# Minibinder mutations at a helical surface of the thioesterase YigI

A binder for this site must cover exposed nonpolar side chains while accommodating the charged groups and backbone atoms among them, which are costly to bury without a partner. The target is the medium/long-chain acyl-CoA thioesterase YigI from Alphaproteobacteria, and the binder is a 78-residue helical miniprotein. Every structure here is a model, and gains, losses and ties in binding are computed rather than measured.

Target sequence: MDIRTEQELRVSFLNQPLMPYIGAKLTSISSGKANIEVAYDKNITQQHGLFHGGISGAIADNAAGFAAMTLMGKEKEPLTIEFKINFLNIANGEKLIAEAVILQGGRSIFHGESKVYTIKDKNKILTASALVTIKATTKVSETLC

Starting binder: DEDDIDFLSPDALEALREAAPPGLEEERELFAIAVGLAKTREQRRQRLRNFYWFLRGRGAFDDPAVARRLRERVRRRQ

Modelled complex:
């Protein structure tokens, strides 16, 4: 099985327009693990100036997808089938960090866990937790599916 | 405002690299690699636009002088 290099994974991350748009950065990636960080920006907040829960959801899902991508062949790409996120604390801080790990992977289905933390005054506070089900699917042709 | 930026300018990549604040050296090089791997002009434009928005989200343009220098190098042609 021909797996992606770290550089290939990091380039793939940056080619998702959403991630640069929100200032997201893939801070670590290794076998079955990925971390994504987003710095506070008032353009990605909810109405009271806290990080929008959708931002936490996006980085939790994507971190799990990239964690799964480390374990599949280059001809495959991750497709999130579903995920559930629980918001545990308000997202008040200087940045969000999603830390994902693949708990179990098979030939085509991966189960991941993403934990989202906010950093406030050097304290790391768990703000959300997600379970993510990911399918390894054959890359889609550039023609319309 | 990105509307004034010609992302397909020959100078666009280097101007964006110069706008990157300290501490983002890895990401700067990764964006350059992503741009170099583009297979179409539209992919190239989008990947340069991705780089611009990343820098904006990381505060690169909080200093108006940085934003002005970028625009001066890569302003849309008349």
């Amino acid at each position: 099985m021909d797996i992606r290099t770290e550089q290939e994974l990091r380039v793939s991350f940056l080619n998702q327009p959403l991630m640069p748009y929100i200032g997201a950065k893939l801070t670590s990636i290794s076998s079955g693990k990925a971390n994504i960080e987003v710095a506070y920006d008032k353009n990605i907040t909810q109405q009271h100036g806290l990080f929008h829960g959708g931002i936490s959801g996006a980085i939790a899902d994507n971190a799990a997808g990239f964690a799964a991508m480390t374990l599949m062949g280059k001809e495959k790409e991750p497709l999130t089938i579903e995920f559930k996120i629980n918001f545990l604390n308000i997202a008040n801080g200087e940045k969000l960090i999603a830390e994902a790990v693949i708990l179990q992977g098979g030939r085509s289905i991966f189960h991941g866990e993403s934990k989202v933390y906010t950093i406030k005054d050097k304290n790391k506070i768990l703000t959300a937790s997600a379970l993510v089900t990911i399918k390894a699917t054959t890359k889609v042709s550039e023609t319309l599916c | 405002d990105e509307d004034d930026i010609d992302f397909l300018s020959p100078d666009a990549l280097e101007a964006l690299r110069e706008a990157a604040p300290p501490g983002l050296e890895e990401e700067r090089e990764l964006f350059a690699i992503a741009v170099g791997l583009a297979k179409t002009r539209e992919q190239r434009r989008q990947r340069l636009r991705n780089f611009y928005w990343f820098l904006r989200g990381r505060g690169a343009f909080d200093d108006p002088a940085v934003a002005r220098r970028l625009r001066e190098r890569v302003r849309r042609r008349q």

Each mutant is built on and compared with the baseline, the best design up to that point. Mutations always refer to the binder.

## The surface around target L14 and P20

The first mutant is F31V/I33R/L37K, in helix 2. Binder F31 rests against target L14 and P20, I33 meets Q7 and V11, and L37 grazes V11. The predicted hold on the target is far looser. The complex cannot be modelled reliably. A smaller side chain at 31 and new charges near V11 are both plausible causes.

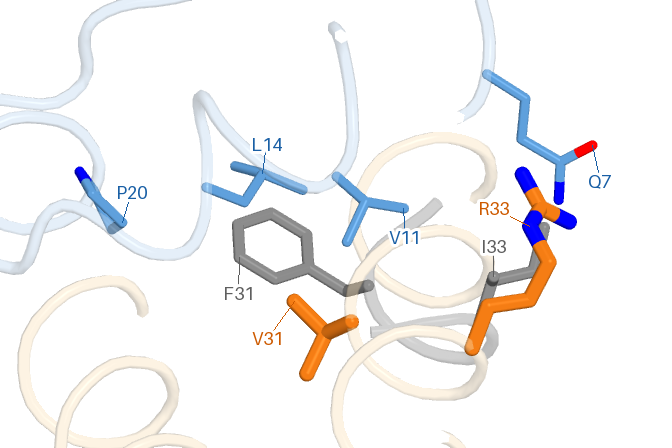
F31V and I33R near target Q7, V11, L14 and P20, with old side chains gray, new ones orange and target residues blue. The close-ups each come from a single predicted structure, whose polar contacts are dashed; only those that persist from model to model count as bonds in the text.

F31W alone enlarges the ring that covers target L14 and P20. It is predicted to be strongly unfavorable for binding. No dependable binding mode emerges, suggesting that the indole does not fit the space that phenylalanine occupies.

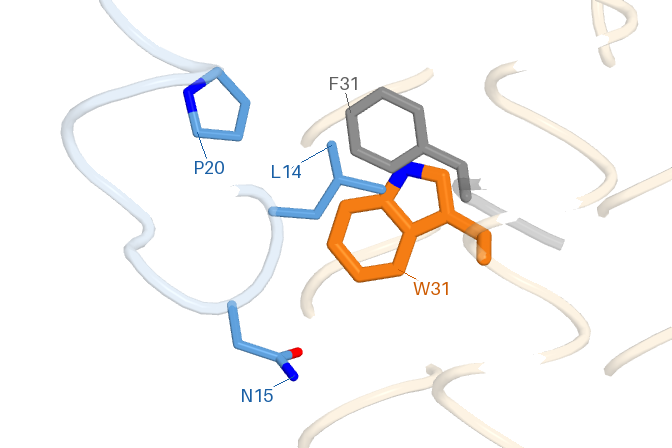
F31W beside target L14, N15 and P20.

N50K replaces a helix 3 asparagine that hydrogen-bonds to the backbone of target L14 and lies against P20. Computed binding comes out much weaker than for the baseline. The binder's placement becomes uncertain. Lysine is probably too long for that hydrogen bond and brings charge into a sheltered position.

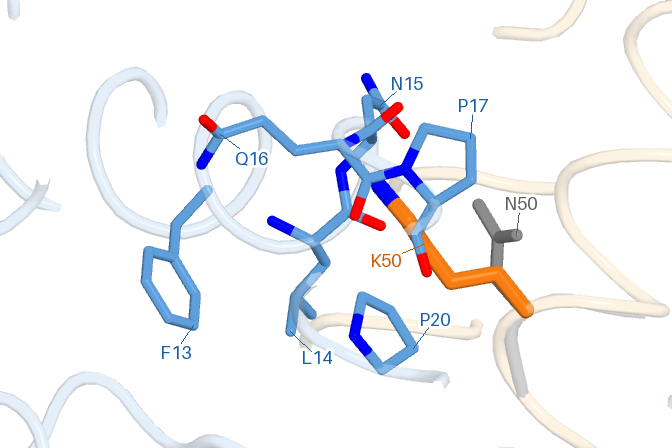
N50K, overlaid on the earlier design's pose, with target F13 through P17 and P20.

## The flanks at target V11 and K25

L24Y/L37Q changes a loop leucine that brushes target K25 and the leucine near target V11. The pair leaves predicted affinity about unchanged. Y24 finds no stable partner, Q37 still grazes V11, and binder F54 loses its backbone hydrogen bond to P20 and its contact with G23. Both leucines appear peripheral, and the starting design remains the baseline.

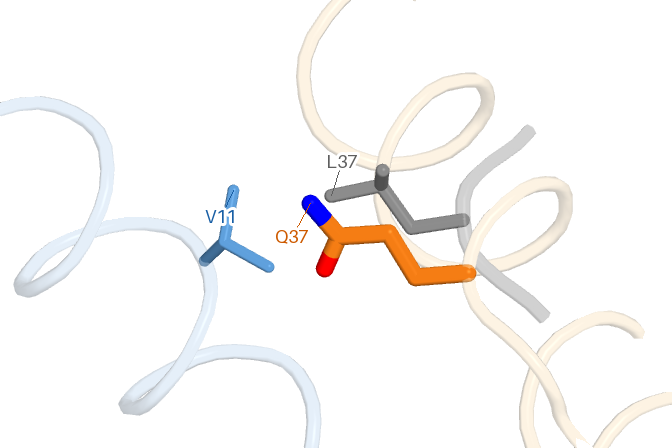
L37Q beside target V11.

E27D shortens a helix 2 glutamate that lies along target K25 and forms a salt bridge with it. Introduced into the baseline, it roughly preserves modelled binding and is not adopted. D27 keeps the salt bridge but loses the packing, so the extra methylene seems to add little.

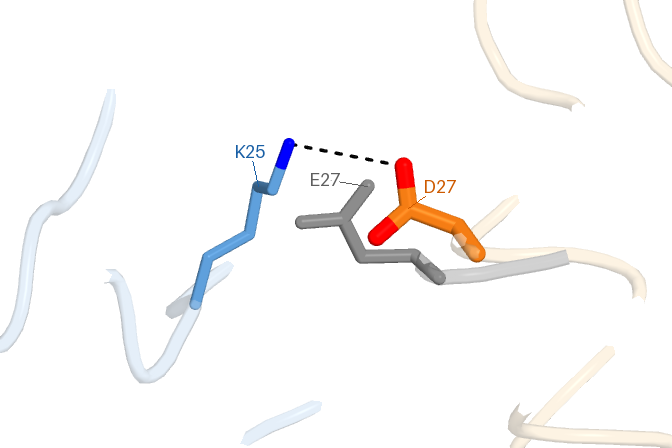
E27D beside target K25.

## Helices 2 and 3 across the site

In L30I/F54V/R58E, binder L30 starts against target R10 and L14. F54 covers P20, G23 and K25 and makes a backbone hydrogen bond to P20. R58 hydrogen-bonds to the G23 backbone and pairs with target E37, but sits near the like charge of K25. The predicted grip is far looser.

The binder shifts: I30 adds V11 and E58 pairs with K25, but V54 retains only its packing against P20. Both backbone hydrogen bonds disappear, as do the binder's E27 contacts with K25 and F31 contact with P20. The new salt bridge apparently cannot offset these losses.

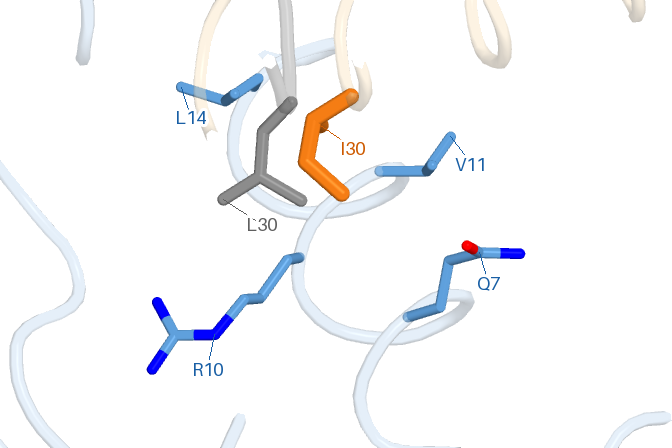
L30I among target Q7, R10, V11 and L14.

L24F/I33F/L37T alters the two leucines that skim target K25 and V11, plus the isoleucine against Q7 and V11. The combination is computed to be highly unfavorable. No trustworthy complex is obtained. Other mutations at 24 and 37 were tolerated, which casts suspicion on the bulky F33 without isolating it.

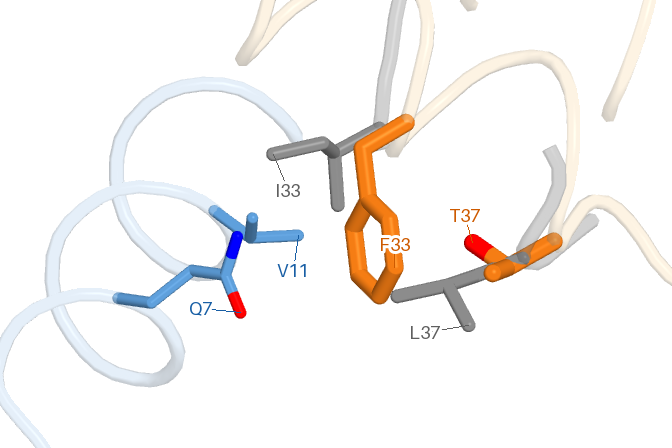
I33F and L37T near target Q7 and V11.

N50D swaps the amide that bonds to the target L14 backbone for a similarly sized carboxylate. Predicted binding falls far below the baseline. The model settles on no clear arrangement. Aspartate cannot donate a hydrogen bond to a backbone carbonyl, so together with N50K this suggests a need for a short, neutral donor.

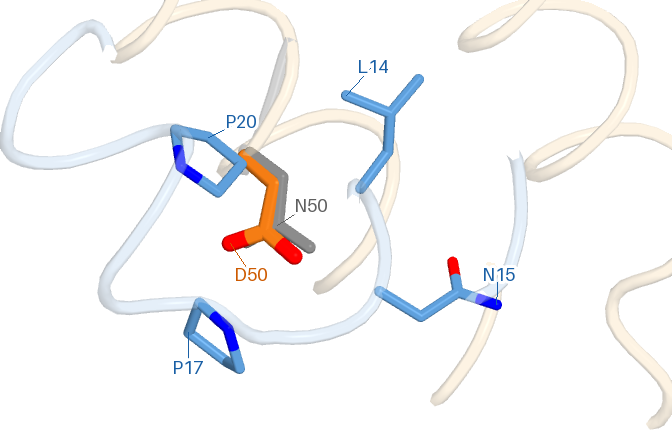
N50D, overlaid on the earlier design's pose, with target L14, N15, P17 and P20.

## Helix 3 near target G23

G57A adds a methyl group where the binder lightly touches target G23 and D41. It raises predicted affinity greatly and becomes the baseline. A57 now also brushes P20, Y21 and I22, and elsewhere binder Q43 gains a hydrogen bond to target E142. The methyl probably fills a shallow gap, and alanine also favors a helix more than glycine does.

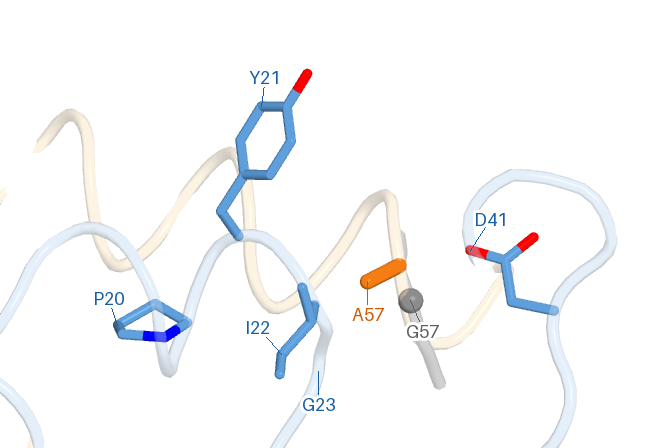
G57A with target P20, Y21, I22, G23 and D41.

Q46V/A57F replaces that alanine and the glutamine resting on target P17. In the new baseline, these mutations loosen computed binding sharply. The binder's position is unresolved. A phenyl ring may overfill the gap at 57, although valine, a poor helix former, may also contribute.

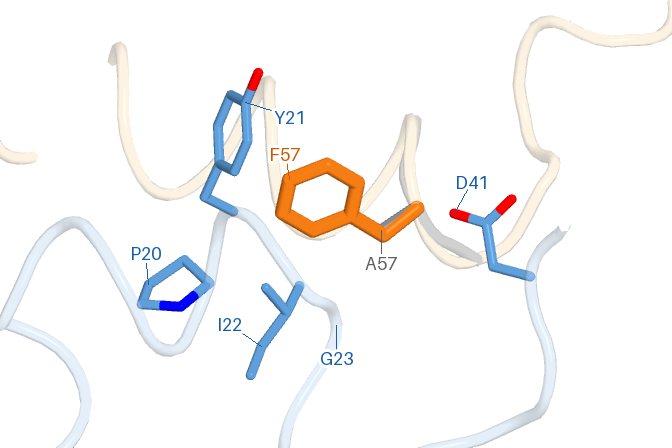
A57F, overlaid on the earlier design's pose, with target P20 through G23 and D41.

G36A/R58Q changes a helix 2 glycine with no lasting target contact and the arginine that bonds to the G23 backbone while lying against K25. The predicted hold is tighter, and both mutations are carried forward. Q58 keeps the backbone bond without placing positive charge beside K25. A36 stays off the target, and the Q43 bond to target E142 is lost. Relieved repulsion, a steadier helix or both could explain the gain.

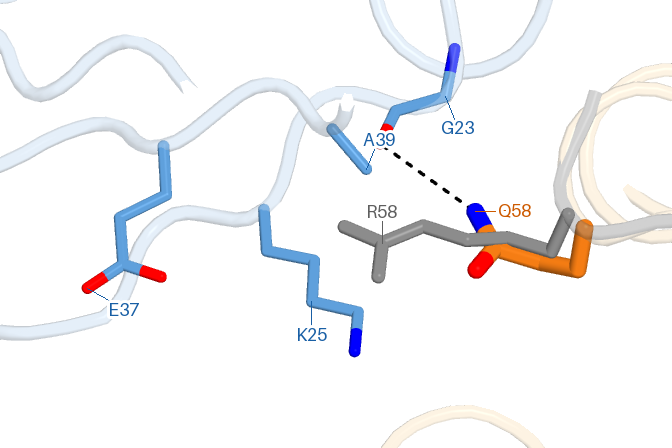
R58Q with target G23, K25, E37 and A39.

## The surface from target V11 to Y21

A34E/L37E puts acids where binder A34 skims target V11 and N15 and L37 skims V11. This is predicted to be very unfavorable. E34 presses against V11, L14 and N15 and bonds to the N15 backbone, E37 still grazes V11, and binder R47 stops packing against N15. Burying a carboxylate beside nonpolar residues may cost more than the added contacts return.

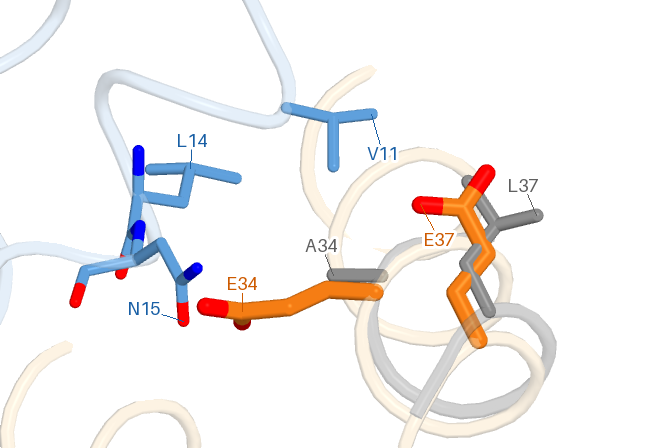
A34E and L37E near target V11, L14 and N15.

F31L/R47Q/W53F shrinks the binder residues that respectively cover target L14 and P20, touch and hydrogen-bond to N15, and rest on Y21. Modelled binding comes out weaker than for the baseline. Q47 keeps the N15 bond and F53 keeps Y21, but L31 disengages. Binder L30, I33 and Q46 also lose L14, V11 and P17, respectively. This pattern points toward position 31, though it is not isolated.

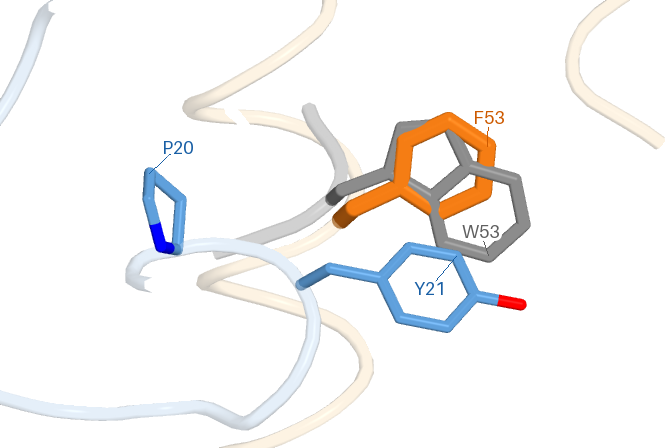
W53F beside target P20 and Y21.

L37Q/R68E combines the position bordering target V11 with a helix 4 arginine that has no steady target partner. Predicted affinity stays about the same, and the baseline stands. Q37 still grazes V11 and E68 remains unengaged, consistent with both lying outside the core interface.

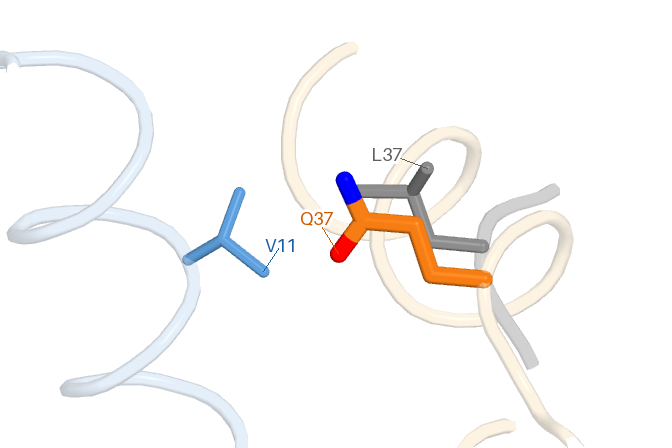
L37Q next to target V11.

## Central contacts and outlying positions

F31M/F54Y/A57F changes the ring over target L14 and P20, the ring spanning P20, G23 and K25, and the alanine beside G23. Together they loosen computed binding considerably. M31 keeps its contacts and F57 lies against I22, G23 and D41, but Y54 retains only its P20 packing. The backbone bonds from binder 54 and 58 vanish, along with E27's packing against K25. Added bulk plausibly pushes helix 3 away from the target backbone.

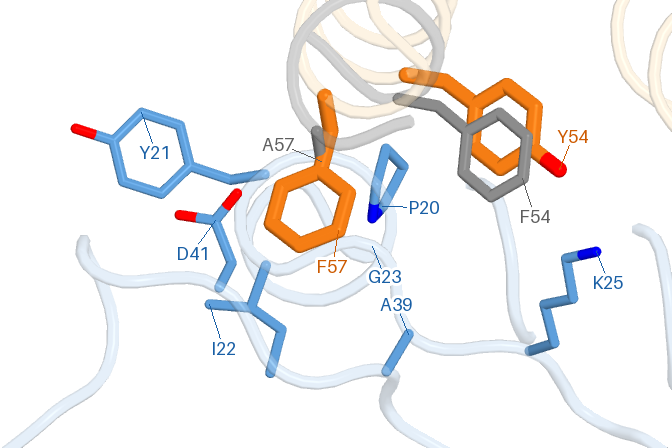
A57F and F54Y with target P20 through G23, K25, A39 and D41.

E18A removes a helix 1 charge that makes no persistent target contact. It is predicted to be roughly neutral and is not retained. A18 is likewise unengaged, which fits the outcome.

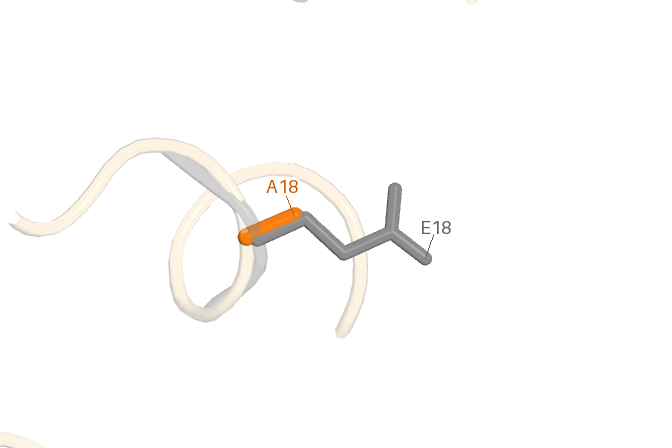
E18A, with no target residue close enough to draw.

A34S/A57L enlarges the alanine near target V11 and N15 and the one facing P20 through G23 and D41. Predicted binding is much weaker than for the baseline. S34 hydrogen-bonds to N15 and L57 presses on Y21, I22, G23 and D41, while binder E27 loses its packing against K25. Crowding at 57 would fit both this mutant and those with phenylalanine, but serine may share the blame.

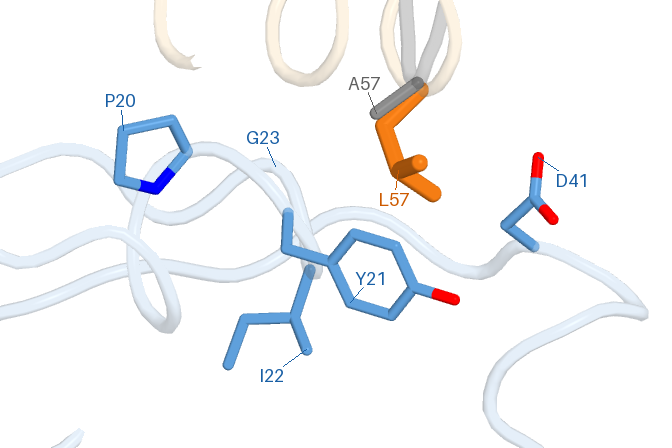
A57L with target P20, Y21, I22, G23 and D41.

D1S/E27Y/L37Q changes the unengaged N-terminal residue, the glutamate lying along target K25 and the leucine grazing V11. It raises predicted affinity and becomes the baseline. Y27 reaches both L14 and K25, while S1 stays free and Q37 still skims V11. The tyrosine's wider nonpolar contact is the likeliest cause, since earlier L37Q mutants were neutral, but it was not tested alone.

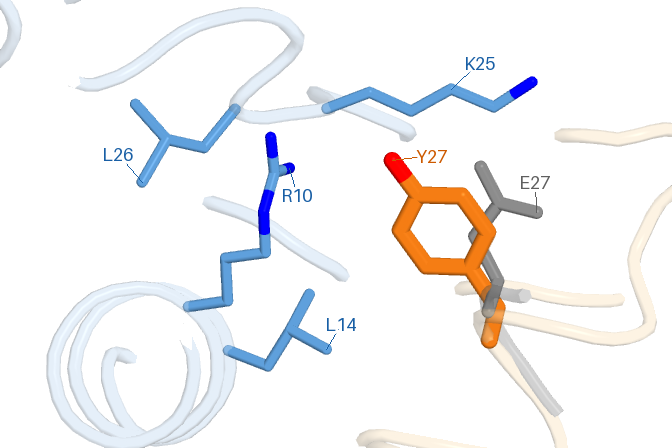
E27Y with target R10, L14, K25 and L26.

## What the predictions favor

The best design carries D1S/E27Y/G36A/L37Q/G57A/R58Q and is predicted to bind far better than the start, with a confidently modelled interface.

Final binder: SEDDIDFLSPDALEALREAAPPGLEEYRELFAIAVAQAKTREQRRQRLRNFYWFLRAQGAFDDPAVARRLRERVRRRQ

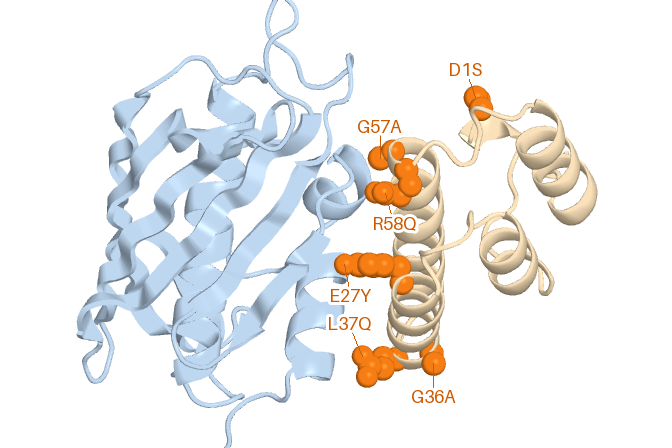
The final complex, with the target pale blue, the binder pale orange and side chains that differ from the start as orange spheres.

The predictions favor nonpolar coverage of target V11, L14, P20 and Y21, supplied by binder L30, F31, I33, W53 and F54 and extended by Y27. They favor a short, neutral donor at 50 for the L14 backbone, and alanine over glycine at 57. At 58, glutamine reaches the G23 backbone and, in the final model, K25. Around this core, binder Q46 and R47 meet target P17 and N15, while E26 and R56 pair with target R10 and D41.

The models argue against tryptophan at 31 and either charge at 50. Evidence from combined mutations also discourages bulk at 57, enlarging A34, and replacing I33 or F54. Binder positions 18 and 68 appear permissive, and 37 accepts glutamine. Above all, the predictions favor side chains that fit closely enough to leave the hydrogen bonds to the target backbone within reach.